# Reading the interface between a minibinder and a PadR regulator

The target is a PadR-family DNA-binding transcriptional regulator from Actinomycetes, or possibly one domain of it: MAGERALTPLAIAALALLTERDMHPYEMFTTMTERRADIVVKLRAGSLYHTVKRLADDGLVVERGTDRDGNRPERTTYAVTAAGRERLQDTVADLLSEPADEYPSFPLAVSEAHNLDRDRVRALFAARLRRLDADTAAMRAGHARALGHAAEMHLLDLDYLIAMRTAEADWLRRTVERLDDETLDWKATCHDE

The starting design is an 82-residue minibinder: MKELLEKLQKFIVETLEALQKKMEEQNDIYQEILDYVEENGLEDDPMAQQAIEASMTTLNILMEALVKFNAAFDEVDELLKQ

The predicted pose of the binder on its target:
């Protein structure tokens, strides 16, 4: 445990995918893209390749040579090891139970919003709200479609993300209303006057 | 037509082989850059961060090309089976 490198989010996703079957990194990228893994991890093709190589160096996956598939060149597939399965399970369990300090930038921006005038903050929050509503509507439509084809347990990440975006949008609506009706006092900066 | 498709498939296969070798080489370079930054405490150095990103960008380009050439192989292979 001590001295082991913490798994990145992409490493967790890659390990999880390889528990389903052995894959090339490019197959993993295509599969993750089709499944919209980008809603929970930053997915870049080169980052995935590097991540899989690092997992192999750490003994969590292993290279398997493959025979040629027709005229296609030999390609390296990877298989999860027993150590990789255990590490995935332990990591997921820790993440599910221990809140992490993630430090998202929006709460920071909110804490410093007093550096801007009321009208400016109101406009910025309204613009953010419009983007959140559009994104959330798209996510809800995707969730509704996916329910016809996947078990609900496999859509909990999307369900969670929708709930969180909805809560943020609700907070923004209430705050914009309070900026509009001036029930929220606003003093942009400690005036030099 | 079949002869031309076979020529195209050969080109794609050779390109895939070259891309796989270059990906291994670039991944090694990327890791060497990461190791150098860590060994020398350069995590906060802007030039070091720019080098890391440039190297990862190159690896992304190679991997995306690999994905696309594998799709092209499948397309040509399917045509040859007709």
């Amino acid at each position: 445990m001590a001295g082991e490198r913490a798994l990145t989010p992409l490493a967790i996703a890659a390990l999880a995918l390889l528990t389903e079957r052995d894959m090339h990194p490019y197959e993993m990228f295509t599969t993750m893209t089709e499944r919209r893994a980008d809603i929970v991890v930053k997915l870049r093709a080169g980052s995935l390749y590097h991540t899989v190589k690092r997992l192999a160096d750490d003994g969590l996956v292993v290279e398997r040579g493959t025979d040629r598939d027709g005229n296609r060149p030999e390609r390296t597939t990877y298989a999860v090891t027993a150590a990789g399965r255990e590490r995935l399970q332990d990591t997921v369990a820790d993440l599910l139970s221990e809140p992490a300090d993630e430090y998202p930038s929006f709460p920071l921006a909110v804490s410093e919003a007093h550096n801007l005038d009321r009208d400016r903050v109101r406009a910025l929050f309204a613009a953010r709200l419009r983007r959140l509503d559009a994104d959330t509507a798209a996510m809800r439509a995707g969730h509704a479609r996916a329910l016809g084809h996947a078990a609900e347990m496999h859509l909990l990440d999307l369900d969670y993300l929708i709930a969180m975006r909805t809560a943020e949008a609700d907070w923004l609506r209430r705050t914009v209303e309070r900026l509009d009706d001036e029930t929220l006092d606003w003093k942009a900066t400690c005036h030099d006057e | 037509m079949k002869e031309l498709l076979e020529k195209l498939q050969k080109f794609i296969v050779e390109t895939l082989e070259a891309l796989q070798k270059k990906m291994e080489e670039q991944n090694d370079i990327y890791q060497e850059i990461l190791d150098y930054v860590e060994e020398n405490g350069l995590e906060d150095d802007p030039m070091a961060q720019q080098a890391i990103e440039a190297s990862m960008t190159t690896l992304n380009i190679l991997m995306e090309a690999l994905v696309k050439f594998n799709a092209a192989f499948d397309e040509v292979d399917e045509l040859l089976k007709q």

The site includes a helical patch around target Y26 and F29, a stretch from target R44 to R54, and a loop from target N71 to R75. Two binder helices lie across it. Every structure and every change in binding described here is a computational prediction, not a measurement.

Each candidate adds two mutations to the baseline, the best binder design up to that point. Because the mutations come in pairs, explanations of their separate effects are inferences.

## The aromatic patch and the stretch around target G46

What happens with Q20E and E64F, when binder Q20 only grazes target E74 and binder E64 only grazes target A45? Predicted binding is improved, and this candidate becomes the baseline. E20 rests against target H24 and hydrogen-bonds to it, while F64 meets target F29. A carboxylate suits a histidine partner, and one aromatic ring can cover another, so either mutation may contribute.

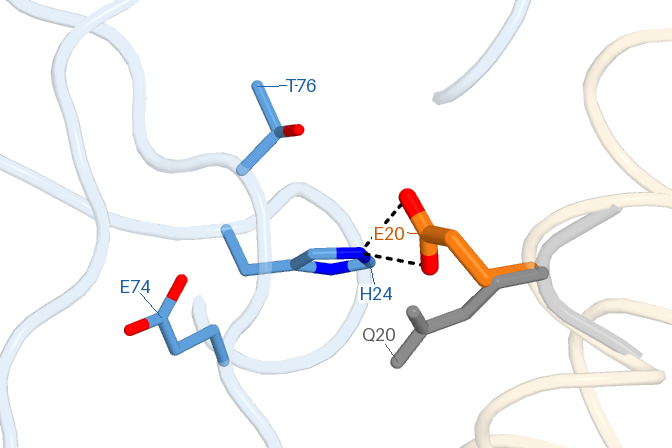
Q20E near target H24, E74 and T76, with the old side chain gray, the new one orange and target residues blue. In every panel, a dashed line is a polar contact in that particular model; some don't hold up in repeat predictions, and the text doesn't count them.

Binder E20 now engages target H24, and N60 hydrogen-bonds to the backbone of target G46. How do E20D and N60I fare? Computed binding goes down sharply. D20 keeps the histidine bond but loses the close packing, and I60 merely brushes target R44 and G46. Isoleucine's side chain cannot hydrogen-bond, so it may leave a polar backbone group unsatisfied.

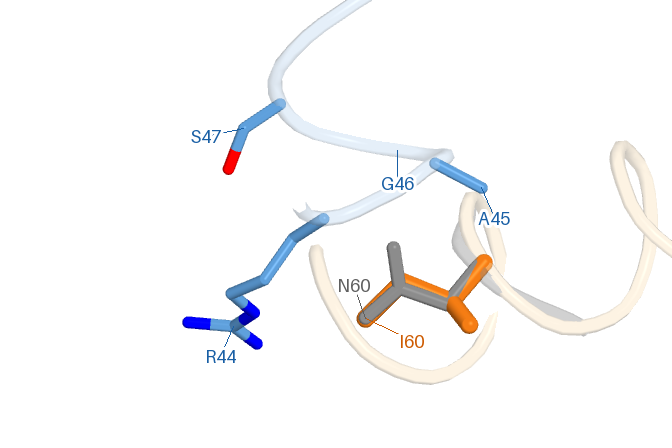
N60I beside target R44, A45, G46 and S47.

What about E17D and N27Q, where binder E17 lies against target P73 and N27 against target Y49, H50 and K53? Predicted binding is reduced. The shorter D17 hardly reaches the proline. Q27 keeps its neighbors and gains a hydrogen bond to target H50, but binder Q31 loses its own, so the new bond may be only an exchange.

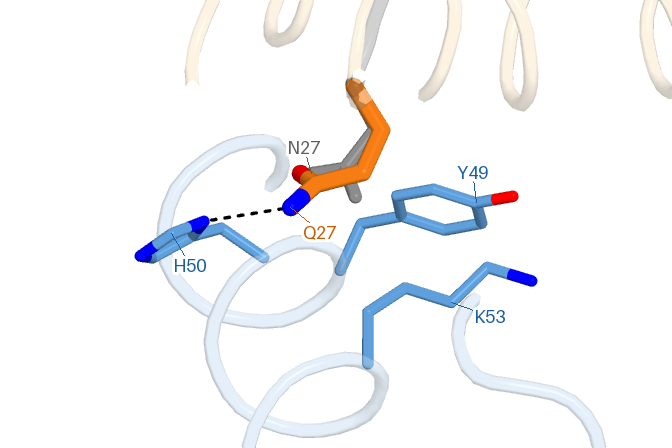
N27Q with target Y49, H50 and K53.

Suppose N60T replaces the asparagine bonded to the backbone of target G46, and L66D replaces the leucine resting on target Y26. What follows? Computed binding goes up, and both mutations join Q20E and E64F in the baseline. T60 keeps the backbone bond, and binder D66 and E20 each form a salt bridge with target R75. Binder M56 and T57 also engage target R44, though binder M63 leaves target Y26. Placing acids around an arginine plausibly outweighs the lost hydrophobic contact.

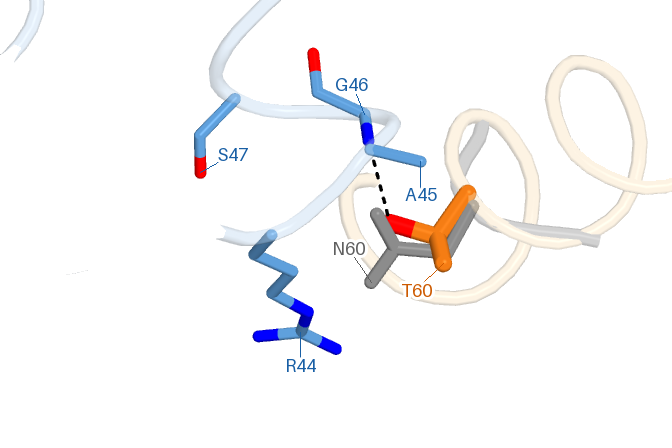
N60T next to target R44, A45, G46 and S47.

Binder E20 links target H24 and R75, while V67 sits against target Y26. What do E20A and V67A do? They reduce predicted binding. A20 has no lasting partner. A67 still touches the tyrosine, as binder M63 and F64 now do, but N70 loses its hold on it. Removing the acid and disturbing the tyrosine's hydrogen bond are both plausible costs.

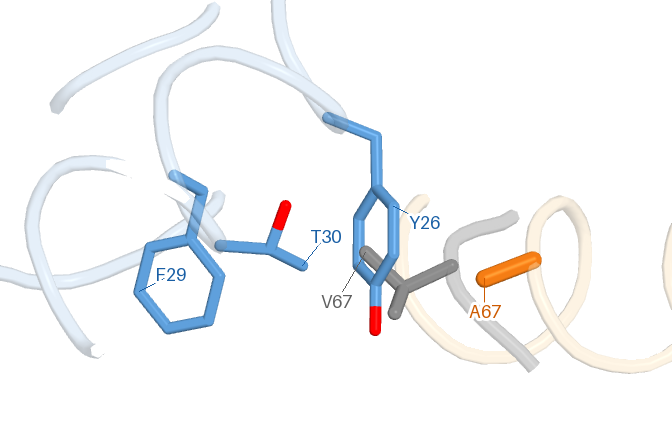
V67A near target Y26, F29 and T30.

## The loop from target N71 to R75

Does anything change with Q9N and Q50E, given that binder Q9 skims target N71 and Q50 has no consistent contact? Predicted binding is essentially unchanged, and the baseline stays. N9 remains at the fringe and E50 finds no partner, which suggests that neither position contributes much.

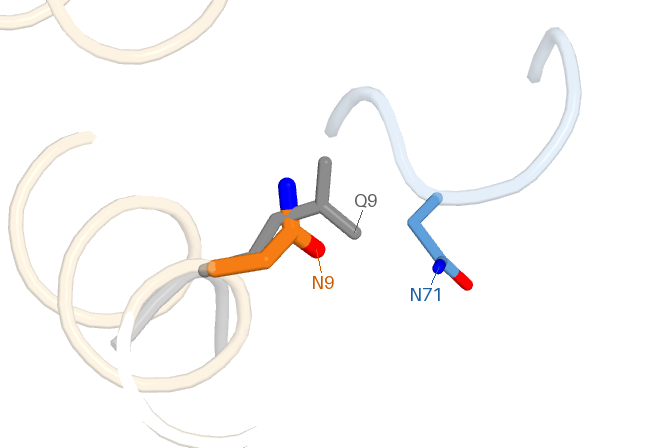
Q9N beside target N71.

Binder L16 leans on target P73, and T60 bonds to the backbone of target G46. Where do L16E and T60S lead? Computed binding stays about level, and neither is carried forward. S60 keeps the backbone bond, as a fellow hydroxyl residue can. E16 trades the proline contact for a salt bridge with target R72, which may compensate, as may new links from binder E20 and E24 to target Y49 and K53, respectively.

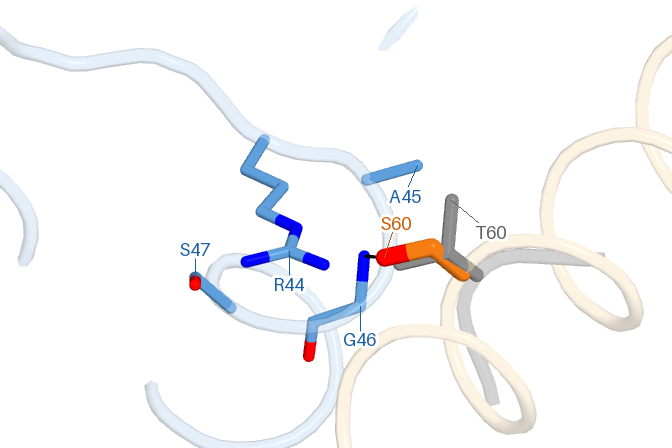
T60S with target R44, A45, G46 and S47.

How does the design respond to D66E and N70H, when binder D66 pairs with target R75 and N70 hydrogen-bonds to target Y26? Predicted binding is greatly reduced. E66 loses the salt bridge, H70 lies against target P73 and R75 instead of the tyrosine, and binder E20 loses its bonds to target H24 and R75. The charge at 66 is preserved, so the longer acid or the bulkier histidine probably upsets the local geometry.

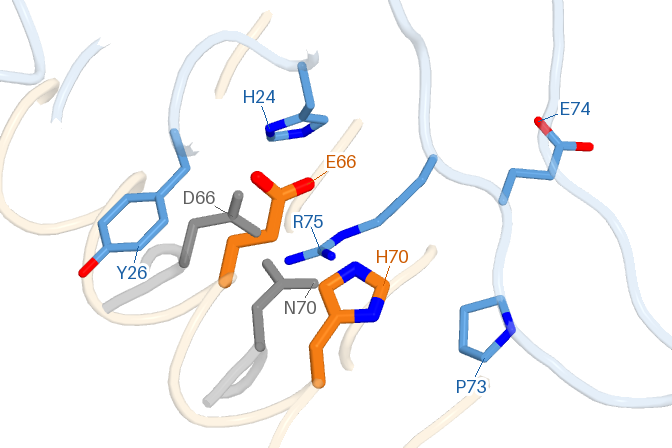
N70H and D66E among target H24, Y26, P73, E74 and R75.

## Around target Y49 and H50

Binder V13 touches target P73, and N27 touches target Y49 and K53. What comes of V13Q and N27S? Computed binding drops steeply. Q13 retains the proline, while S27 retains only the tyrosine. Despite some new contacts elsewhere, binder E20 and D66 lose their salt bridges to target R75. Neither acid is mutated, so the helices may be sitting differently on the site.

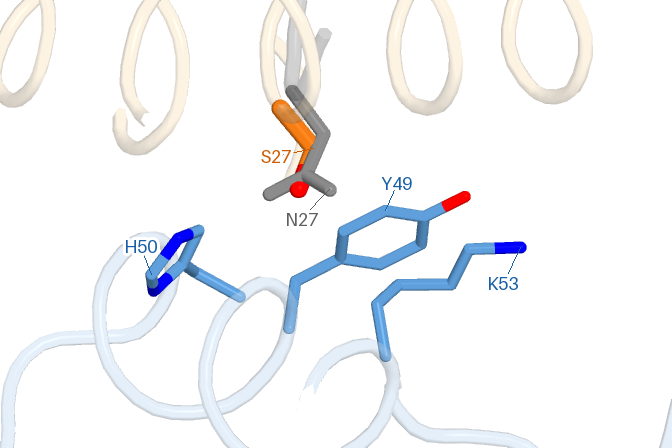
N27S near target Y49, H50 and K53.

What if the rings change, with Y30F at the contact with target H50 and F64H at the contact with target F29 and A45? Predicted binding is about the same, so the baseline is kept. Both new rings hold the same partners, and binder E20 adds a hydrogen bond to target Y49. The hydroxyl at 30 seems dispensable, and position 64 appears to accept a more polar ring.

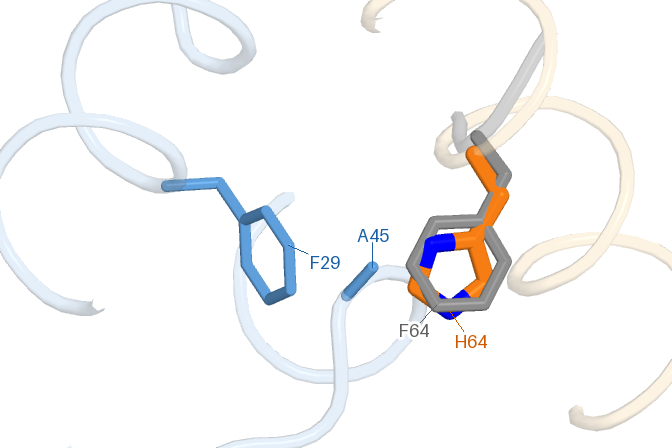
F64H beside target F29 and A45.

Binder E24 makes only glancing contact with target Y49 and K53, while D66 bridges to target R75. What is the effect of E24K and D66P? There is a large fall in computed binding. K24 stays peripheral, P66 has no stable contact, and binder E20 and N70 lose their polar links. Proline removes the charge and tends to distort a helix, and a lysine near target K53 may add repulsion.

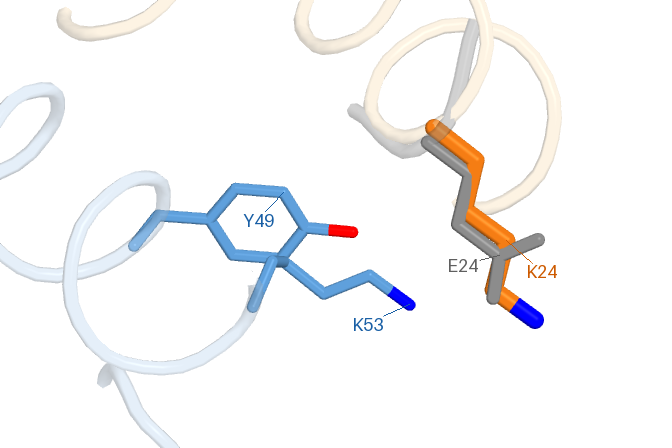
E24K with target Y49 and K53.

How do Q31T and T60S compare with the baseline, in which binder Q31 hydrogen-bonds to target H50 and T60 to the backbone of target G46? They leave predicted binding roughly unchanged and are not kept. Serine again preserves the backbone bond, while T31 scarcely reaches the histidine. That bond may matter little, or a new salt bridge between binder E24 and target K53 may offset its loss.

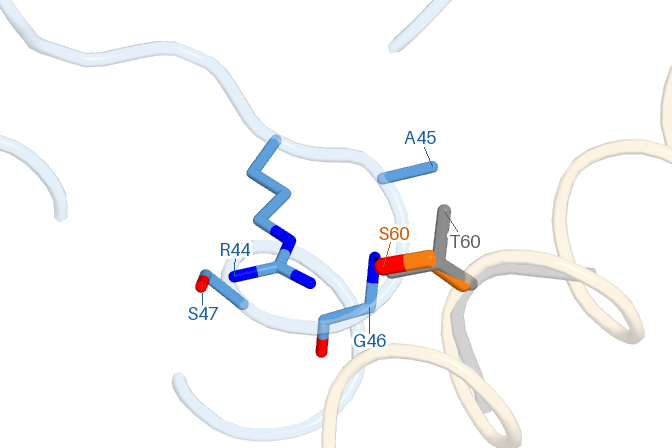
T60S alongside target R44, A45, G46 and S47.

## Target P73 and its neighbors

Binder E20 bonds to target H24 and R75, and F73 lies along target N71 and R72. What do E20Q and F73W bring? Computed binding goes down. W73 spreads onto target D69 and G70 and hydrogen-bonds to target N71. Q20, however, touches target P73 in place of its former partners, and binder D66 also loses target R75. The broader ring contact apparently cannot replace the charge pairing, and may itself shift the pose.

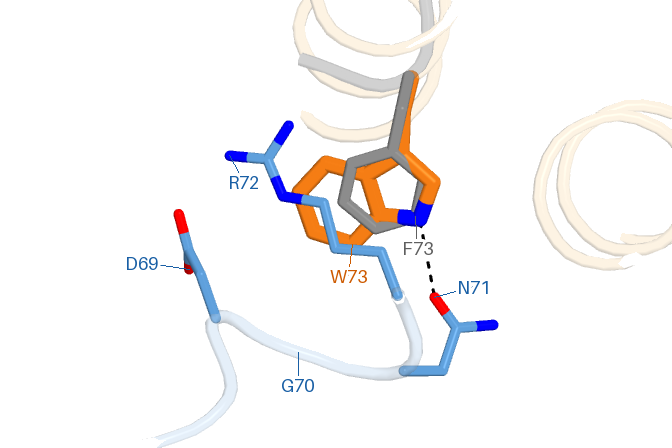
F73W near target D69, G70, N71 and R72, with the old binder laid onto the new pose.

What happens when L16I alters a residue resting on target P73, and E24K alters one just brushing target Y49 and K53? Predicted binding is reduced. I16 still meets the proline and K24 makes only faint contacts, yet binder E20 and D66 both let go of target R75. Changed branching or reversed charge could be responsible, but the local contacts do not settle it.

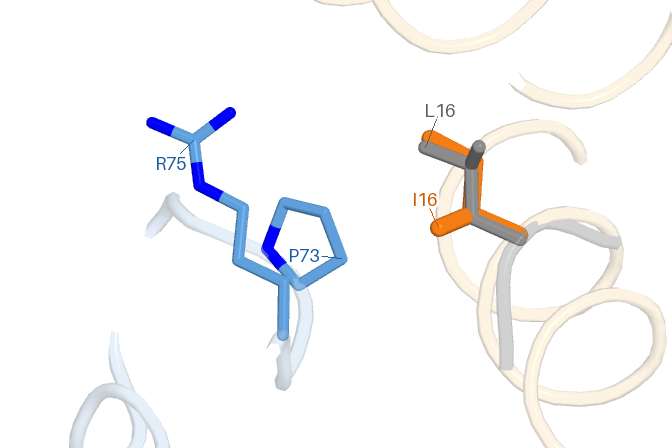
L16I beside target P73 and R75.

Binder V13 and L16 both lie against target P73. What if one grows and the other shrinks, with V13L and L16S? Computed binding falls a long way. L13 keeps the contact, but S16 loses it. The salt bridges to target R75 disappear, as does the bond from binder N70 to target Y26. A side chain with some reach at 16 may help position the loop.

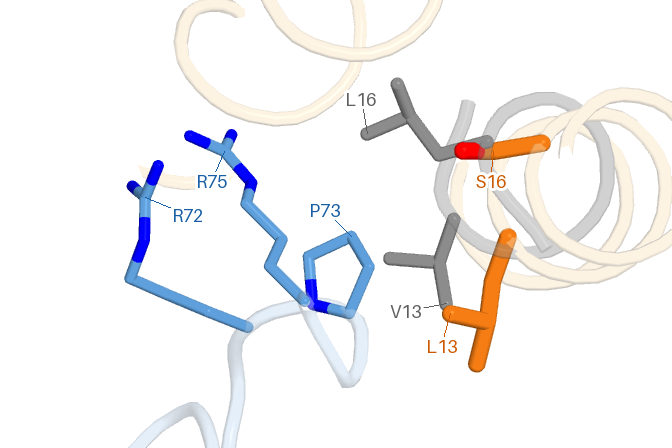
V13L and L16S with target R72, P73 and R75.

## From target R44 across to H24

Binder M56 covers target R44, G46 and S47, while F73 meets target N71 and R72. How do M56A and F73L turn out? Predicted binding is much reduced. A56 makes little contact, and L73 keeps only target R72. Binder D77 gains a salt bridge to that arginine, but those to target R75 are lost. Less packing at separate parts of the site probably loosens the whole fit.

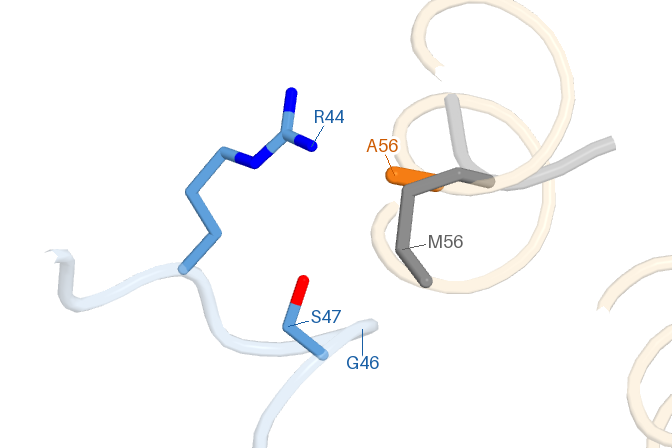
M56A near target R44, G46 and S47.

What if that same methionine takes the mutation M56F, alongside T57S at a residue hydrogen-bonded to target R44? Computed binding goes down heavily. F56 touches the same residues as methionine, but S57 disengages, binder E53 loses its salt bridge to target R44, and binder T60 loses its bond to target G46. A rigid ring may fit less well than a flexible chain, though the serine could also be the cause.

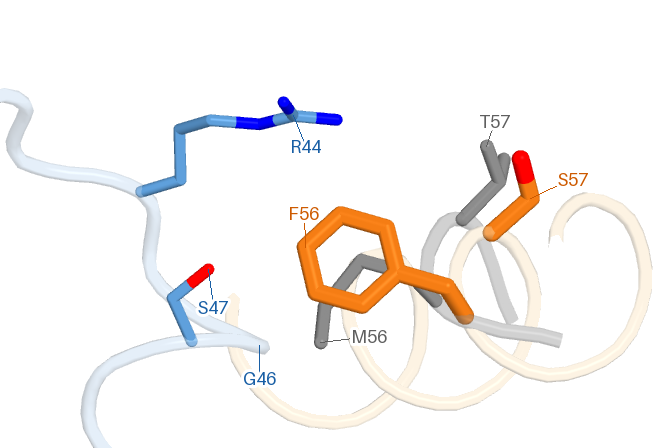
M56F and T57S beside target R44, G46 and S47.

With binder E20 tied to target H24 and R75, and Y30 against target H50, what do E20P and Y30V do? Predicted binding is strongly reduced. V30 still touches its histidine, but P20 only grazes target Y49. Binder D66 and N70 lose their partners, and binder E24 pairs with target K53 while nearing the like charge of target E63. Losing the acid and straining the first helix with proline are likely costs.

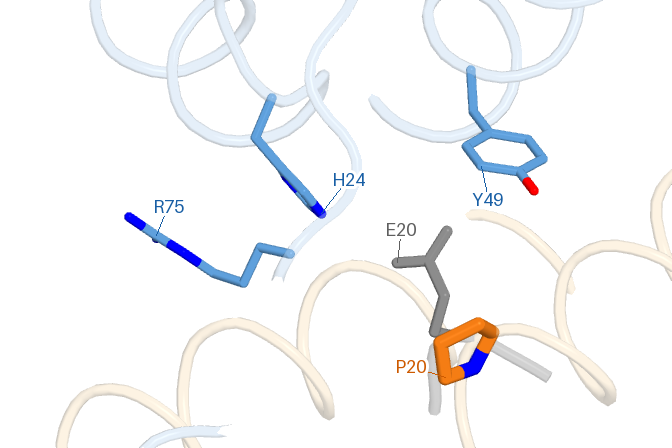
E20P with target H24, Y49 and R75.

## The interface as a whole

The best design overall carries Q20E, N60T, E64F and L66D. Its predicted binding is improved over the start, and its interface is modelled with confidence.

Its sequence is: MKELLEKLQKFIVETLEALEKKMEEQNDIYQEILDYVEENGLEDDPMAQQAIEASMTTLTILMFADVKFNAAFDEVDELLKQ

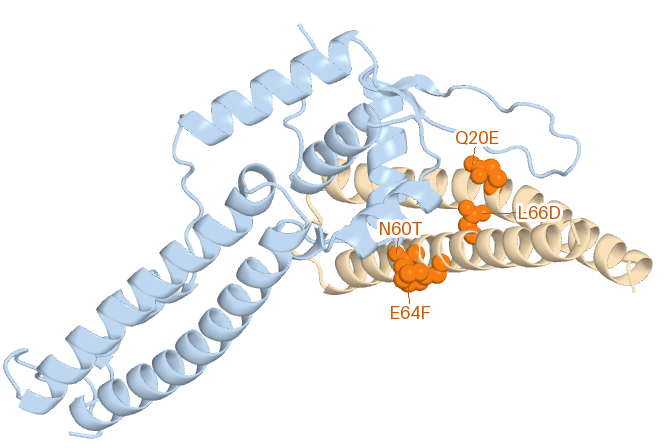
The final complex, with the target pale blue, the binder pale orange and side chains that differ from the start as orange spheres.

The predictions favor a binder that offers target R75 a glutamate at 20 and an aspartate at 66, with the glutamate also reaching target H24. Many candidates with lower computed binding lose this arrangement, even when both acids are still present. Around target R44 and G46, the favored binder has a flexible methionine at 56 and a small hydroxyl side chain at 60, either threonine or serine, supported by E53 and T57.

Packing surrounds these polar links. A ring at binder position 64 meets target F29, binder V67 and N70 hold target Y26, and binder V13, L16 and F73 line the loop. Binder M23, L59 and M63 surround target Y49, though no candidate tests them. Binder positions 9, 31 and 50 appear to tolerate the substitutions tried.

The predictions argue against prolines within the helices, removing the acid at 20, a nonpolar side chain at 60, and very small or rigidly bulky residues at 56, although each is seen only alongside another mutation. They favor new contacts that leave the existing network of salt bridges and hydrogen bonds in place.